A protein surface that mixes greasy side chains, charged groups and exposed backbone poses a hard chemical problem. A binder gains by burying the nonpolar parts, but every polar group it covers loses water and needs a new partner. The site here, formed by strands and loops of a PDZ domain-containing protein from Ovalentaria, is such a mixture, and the binder is a nanobody. All the structures and binding outcomes that follow come from computation, and none has been measured.

The target sequence is: MERRGRAGLQPAGAGEGGGWVLVEARLQGGAPWGFTVQGGLEHGQPLIISKVEEGGKADSVERPLLAGDEIIIINGVELSGYRQEAIALIKGSFKTLQLTVRRFLSTYFSCHLVKSGENSSFL

The starting nanobody is: QVKLEESGGGLVQAGGSLRLSCAASGSTDNINSMGWFRQAPGKEREFVADIFLEIDRTYYADSVKGRFTIYRDNYKNTVYLQMNSLKPEDTAVYYCNAVDAKEEKQYWGQGTQVTVSS

Computed backbone of the complex, before any changes:
């Protein structure tokens, strides 16, 4: 299940808080990194983190990765958007993995359900 | 505190162009991104475009790709939205948004009306 931004009590409409932020995460210790990716330009979609393993490396850093984050930079390399490129870069990372993600900020408690059966890659 | 001031809205015929401006003032040192949202009557506010200031990376809603361009000035305190090939469905109040990454706070302008007549 994909986690959407943080929950809020205010109504959607005028105050639904649609801004985006870049978040950098630096993971250490080698694979598994503890997250799954979905989408990519192969499918006409952004490359999205679809799941973050509770207690895994991606969950255990100061600013954890979150479901719904769009991966845009891996180890300083700006992505084209293709998932296979991202997977290759991540699998080429041995002891450290640095990600920059684009994160939606929301004032509402919401779920962007990432539908089951979409092509996913656990990393 | 950050204050956002939009300008450049107005009435234009379909196929025309407008340029919106949004100037940020106040405590702007930690602003990570700036962008534009719009809200048509009876609809929810929707994302139009944003720019991440540190890396000059831009994003657009599918409905405006190829027609709208977001960019910033040399001082990074002002962003612009160049809107070309305007359509009646682009009619909305356009709101500037700025995001402070450190505190994860958002700031909004008061909005500027864009009306595209057929």
């Amino acid at each position: 299940m994909e986690r959407r931004g943080r929950a809020g009590l205010q109504p959607a409409g005028a105050g639904e808080g649609g801004g985006w932020v870049l978040v950098e995460a630096r993971l250490q210790g080698g694979a598994p990194w503890g997250f799954t990716v979905q989408g990519g330009l192969e499918h006409g979609q952004p490359l999205i983190i679809s799941k973050v393993e509770e207690g895994g490396k991606a969950d255990s850093v100061e600013r954890p990765l979150l479901a719904g984050d769009e991966i845009i930079i891996i180890n300083g390399v700006e992505l084209s958007g293709y998932r296979q490129e991202a997977i290759a870069l991540i699998k080429g990372s041995f002891k450290t993995l640095q990600l920059t993600v684009r994160r939606f900020l929301s004032t509402y408690f919401s779920c962007h359900l990432v539908k089951s059966g979409e092509n996913s890659s656990f990393l | 505190q950050v204050k956002l001031e939009e300008s450049g809205g107005g009435l234009v015929q379909a196929g025309g162009s407008l340029r919106l401006s949004c100037a940020a003032s106040g405590s702007t040192d930690n602003i990570n991104s700036m962008g534009w949202f719009r809200q048509a009557p009876g609809k929810e506010r929707e994302f139009v475009a944003d720019i991440f200031l540190e890396i000059d990376r831009t994003y657009y809603a599918d409905s405006v790709k190829g027609r709208f361009t977001i960019y910033r000035d040399n001082y990074k305190n002002t962003v612009y939205l160049q809107m070309n090939s305007l359509k009646p469905e682009d009619t909305a109040v356009y709101y500037c948004n700025a995001v402070d990454a450190k505190e994860e706070k958002q700031y909004w302008g008061q909005g500027t009306q864009v009306t595209v007549s057929s």

Residues are numbered sequentially along each chain, without an antibody numbering scheme. Each variant is made from the best design so far, called the reference, and compared with it.

We begin with V99A, in the nanobody's CDR3 loop. The starting design cannot be placed reliably on the target, so V99 has no contacts to describe. The variant is predicted to bind better and becomes the reference. A99 lightly brushes target W20, V21 and L105, which suggests that removing the branches of valine lets the loop settle closer to this nonpolar patch.

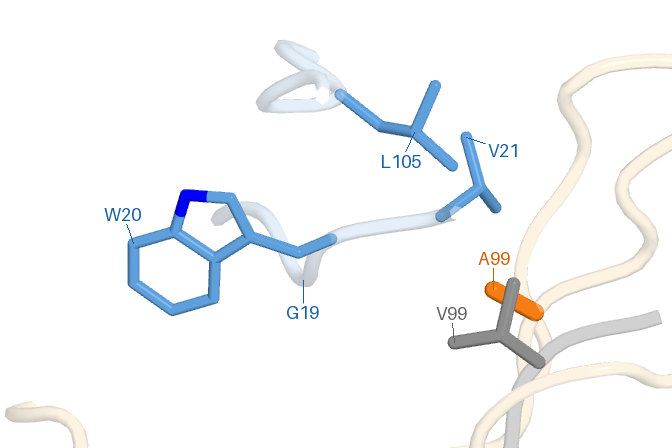
V99A near target G19, W20, V21 and L105, with the old side chain gray, the new one orange and target residues blue. Each close-up shows one of several predicted models, with close polar atoms joined by dashes; the text follows the consensus of the predictions, so the two can differ.

In CDR1, N32R replaces an asparagine that hydrogen bonds to the backbone of target L22. This mutation is predicted to be harmful and is set aside. The complex no longer has a dependable arrangement, perhaps because this particular reference relies on the short amide's hydrogen bond to hold its position.

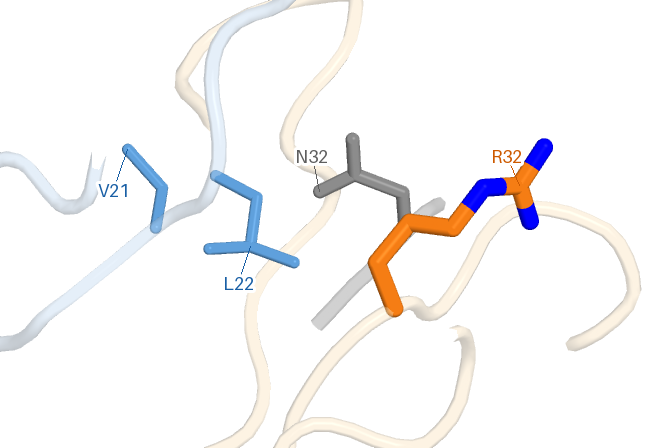
N32R beside target V21 and L22.

Next door, S33N changes a serine that hydrogen bonds to the backbone of target W20. It is predicted to be advantageous, and the reference now includes it. N33 keeps that bond while the surroundings rearrange. Nanobody F37 meets target F104 and I55 meets target E78, F52 trades target W20 and V21 for I72, and N32 gives up its bond to target L22. The longer side chain may allow the whole nanobody to sit more favorably.

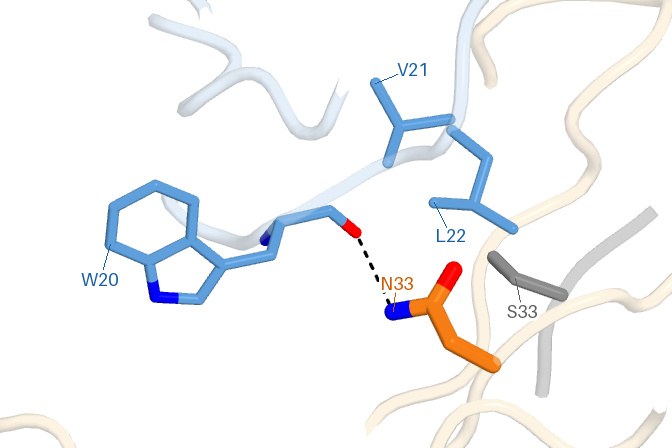
S33N with target W20, V21 and L22.

Y59R alters a CDR2 tyrosine that lies against target E70 and R102. The variant is predicted to bind far worse, so tyrosine stays. No trustworthy complex emerges. Arginine might pair with E70, but it also brings positive charge toward R102 and removes a broad, flat ring, and either could account for the loss.

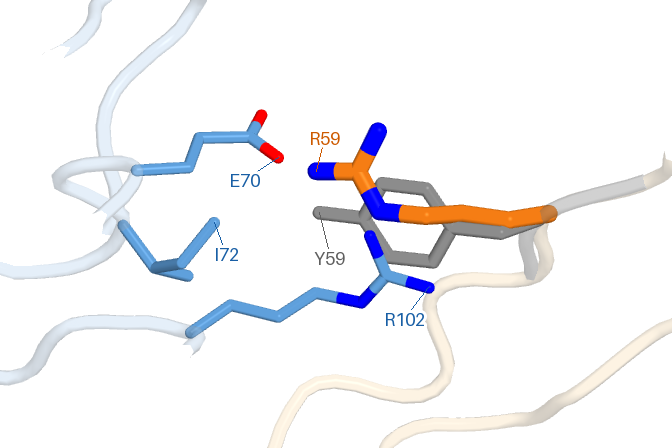
Y59R laid onto the earlier design's pose, with target E70, I72 and R102.

K102L makes a CDR3 lysine nonpolar at a position that only grazes target R63. The change is predicted to be damaging and is not kept. Leucine grazes R63 too, but nanobody Q106 and W108 lose touch with target G17 and G13, respectively. Relieving a pair of like charges might seem attractive, yet the cost appears to arise elsewhere, possibly through a shift of the loop.

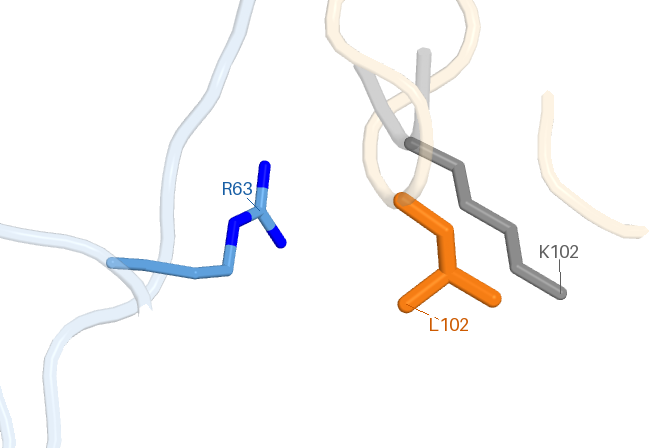
K102L next to target R63.

The CDR2 phenylalanine changed by F52N rests on target L22, I72 and R102. This substitution is predicted to be very harmful, and the reference is unchanged. The nanobody's placement becomes uncertain. A small polar amide is probably a poor cover for leucine and isoleucine, whose side chains offer it no hydrogen bonds.

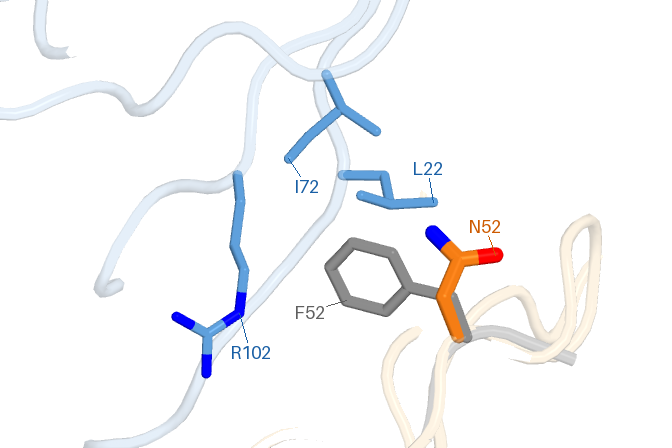
F52N superimposed on the earlier design's pose, with target L22, I72 and R102.

At the base of CDR3, N97I replaces an asparagine in marginal contact with target G19. The variant is predicted to bind much worse and is dropped, with no convincing docked structure. So slight a contact does not explain the loss, although a branched, nonpolar residue could crowd the target backbone or disturb the loop itself.

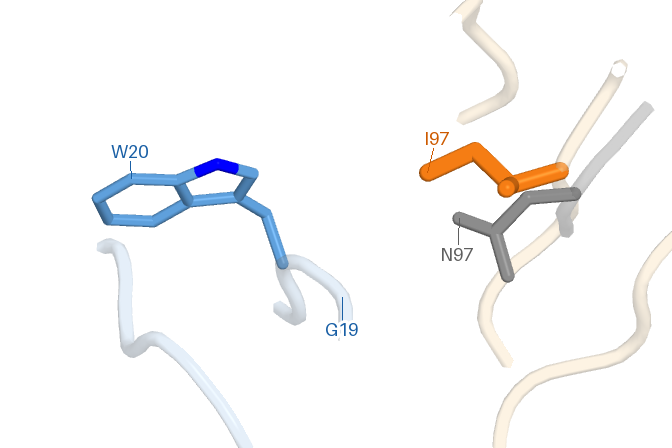
N97I near target G19 and W20.

Y107F removes the hydroxyl from a CDR3 tyrosine with no consistent target contact. It is predicted to be harmless but brings no clear gain, so it is not adopted. F107 just reaches target G13, and the hydroxyl seems to matter little to the interface.

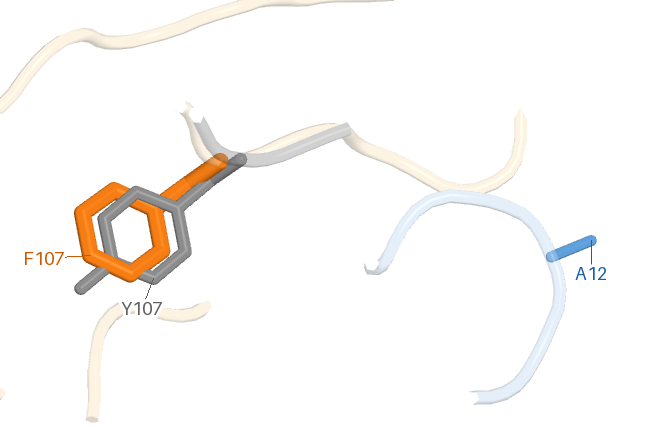
Y107F with target A12.

D100N neutralizes a CDR3 aspartate that skims target V21. This is predicted to be tolerated, leaving the reference as it is. Asparagine makes the same faint contact, so the negative charge probably contributes little here.

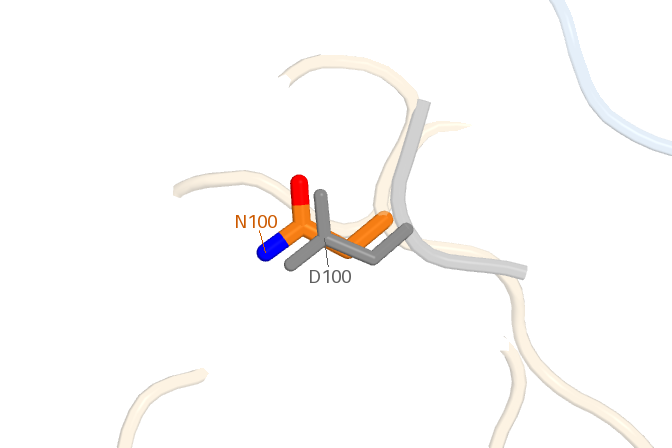
D100N, with no target residue close enough to be drawn.

A99M lengthens the CDR3 alanine, which in the current reference sits snugly against target V21. The mutation is predicted to be severely damaging, and alanine is retained. As with the original valine, the complex cannot be modelled with confidence. Together, the three residues suggest a tight space where size matters more than added hydrophobic surface.

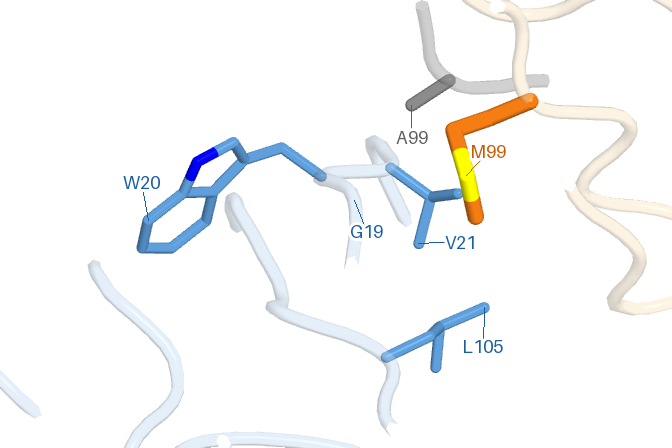
A99M among target G19, W20, V21 and L105.

K105R exchanges one positive side chain for another in CDR3, where the lysine makes glancing contact with target L105. The variant is predicted to bind about equally well and is not carried forward. Arginine finds no lasting partner, and nanobody W108 leaves target G13. Both lost contacts are apparently dispensable.

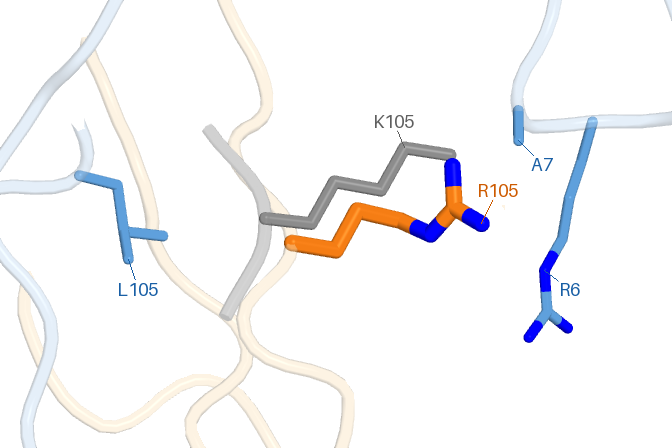
K105R near target R6, A7 and L105.

E104K reverses the charge of a CDR3 glutamate that nestles against target V23 and R63 and forms salt bridges with target R63 and R103. It is predicted to be highly harmful, so the glutamate remains. The model finds no reliable way to dock the variant. Lysine would replace attraction to these arginines with repulsion, the likely cause.

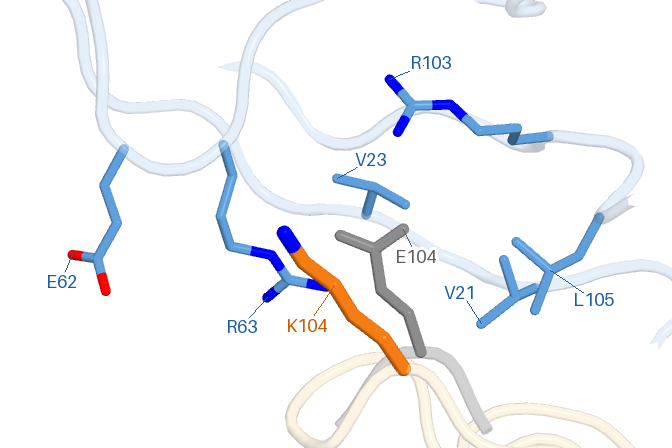
E104K laid onto the earlier design's pose, with target V23, R63, R103 and their neighbors.

F52I returns to the nanobody phenylalanine that covers target L22, I72 and R102. This variant is predicted to bind far better and takes over as the reference. Isoleucine keeps only the L22 contact in this model, and nanobody W108 loses target G13, so the contacts alone do not explain the gain. Given the asparagine result, a plausible reading is that the position needs nonpolar character but fits a compact side chain better than a ring.

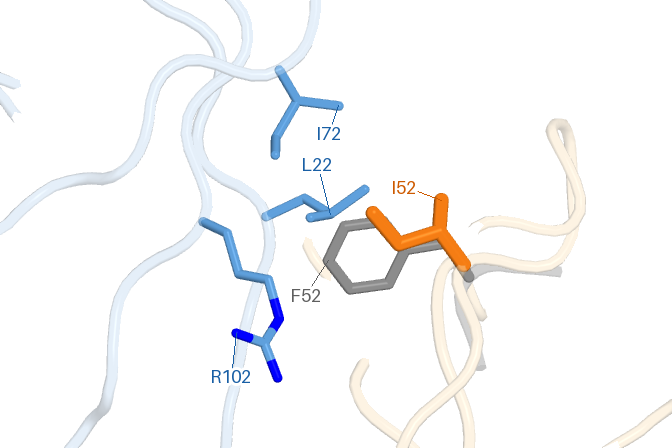
F52I with target L22, I72 and R102.

N30S shortens a CDR1 asparagine that has no persistent contact with the target. The mutation is predicted to be harmless, without enough benefit to be kept. Serine also stays clear, as expected of a position outside the interface. Nanobody E104 picks up a contact with target L105, to no evident effect.

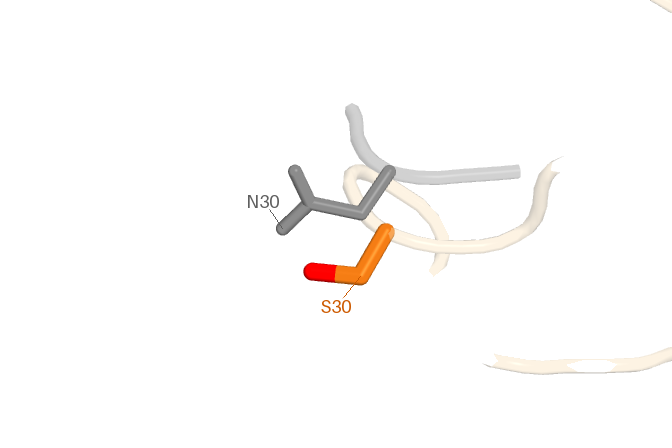
N30S, with no target residue near enough to be shown.

N32R is now tried in a reference that has acquired S33N and F52I, and in which N32 leans on target L22 without the earlier hydrogen bond. This time it is predicted to be helpful, and it joins the reference. R32 keeps the L22 contact and adds a salt bridge to target E24. Arginine probably now has no hydrogen bond to displace and is placed to reach the acid, though the two intervening mutations cannot be credited separately. A mutation's value can depend on the sequence around it.

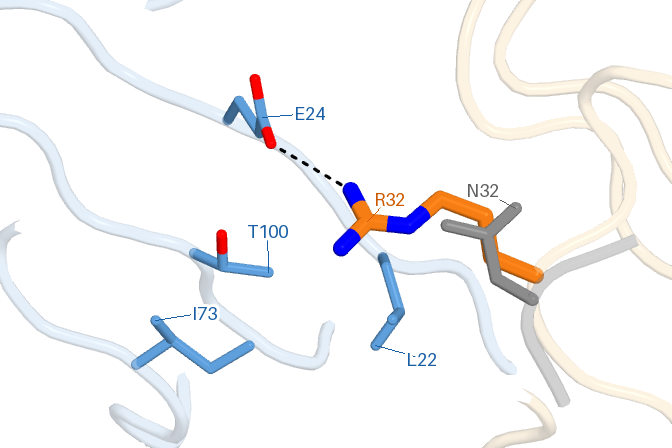
N32R with target L22, E24, I73 and T100.

D50G removes the CDR2 aspartate that forms a salt bridge with target R102. The variant is predicted to bind far worse and is discarded. Its position on the target is unresolved. Glycine would leave R102 without this counter-charge, and it may also loosen the nanobody's own strand.

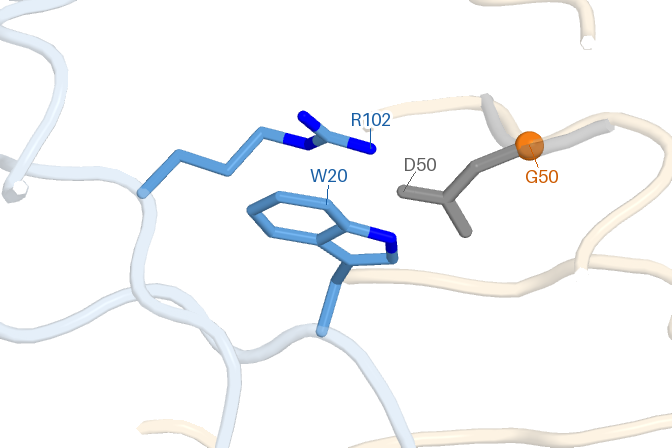
D50G overlaid on the earlier design's pose, with target W20 and R102.

N33Y puts a ring in place of the CDR1 asparagine that hydrogen bonds to the backbone of target W20. The change is predicted to be very damaging, and N33 is kept. No well-defined complex results. Serine and asparagine can both make this bond, whereas tyrosine is probably too large and holds its hydroxyl too far out.

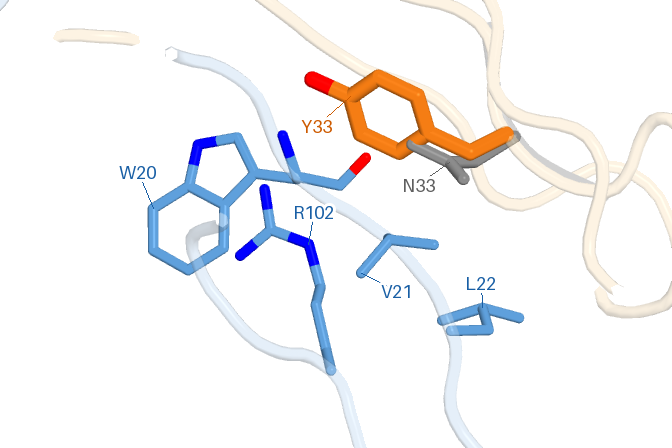
N33Y placed on the earlier design's pose, with target W20, V21, L22 and R102.

A101E adds a charge to CDR3, where the alanine touches target L22 and hydrogen bonds through its own backbone to target R63. It is predicted to be tolerated, with no net advantage, so alanine stays. Glutamate preserves both interactions and adds a salt bridge to R63 and a hydrogen bond to the backbone of target E24. However, it also approaches the negative charge of E24, and nanobody Q106 loses target G17. These gains and costs may roughly cancel.

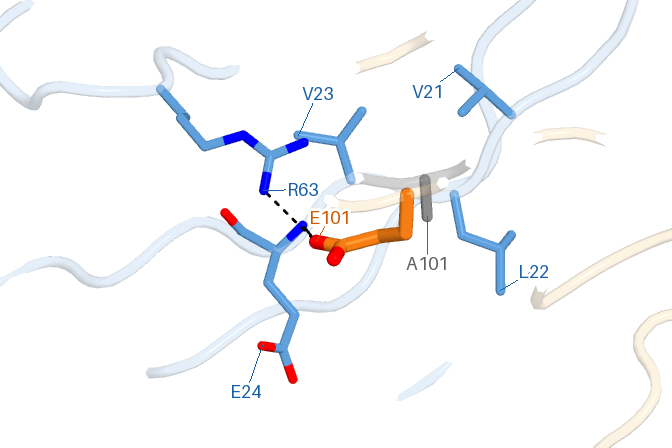
A101E with target V21, L22, V23, E24 and R63.

The best design overall carries V99A, S33N, F52I and N32R. It is predicted to bind far better than the starting nanobody, and its interface is modelled with confidence.

Its sequence is: QVKLEESGGGLVQAGGSLRLSCAASGSTDNIRNMGWFRQAPGKEREFVADIILEIDRTYYADSVKGRFTIYRDNYKNTVYLQMNSLKPEDTAVYYCNAADAKEEKQYWGQGTQVTVSS

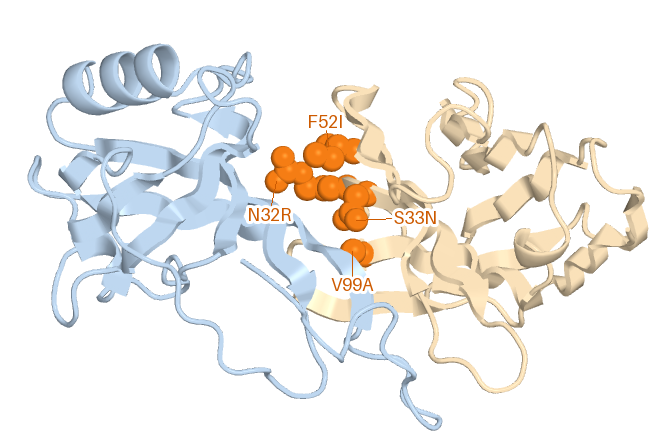
The whole final complex, with the target pale blue, the nanobody pale orange and the side chains that differ from the start as orange spheres.

The predictions favor a binder that fits closely along the target strand containing W20, V21 and L22. That means alanine at nanobody position 99 against V21, and asparagine at 33 to hydrogen bond with the W20 backbone. At 52 they favor a compact nonpolar residue, isoleucine, which in the final model touches both target L22 and I72. Nanobody F37, F47, Q106 and W108 extend the interface over target W20, F104 and the nearby glycines, though these positions were not varied.

Around that center, the predictions favor complementary charges: nanobody E104 for target R63 and R103, D50 for target R102, and R32 for target E24, the last only once the surrounding positions suit it. They also favor keeping nanobody Y59, which lies against target R102 and hydrogen bonds to E70, along with N97 and K102, whose roles are less clear.

The changes they disfavor are bulk at nanobody positions 33 and 99, a small polar residue at 52, arginine at 59, the nonpolar replacements tried at 97 and 102, and removal or reversal of the acids facing the target's arginines. Conservative changes at 30, 100, 105 and 107 make little predicted difference, and an extra salt bridge from 101 offers no net gain when it comes with a like charge nearby.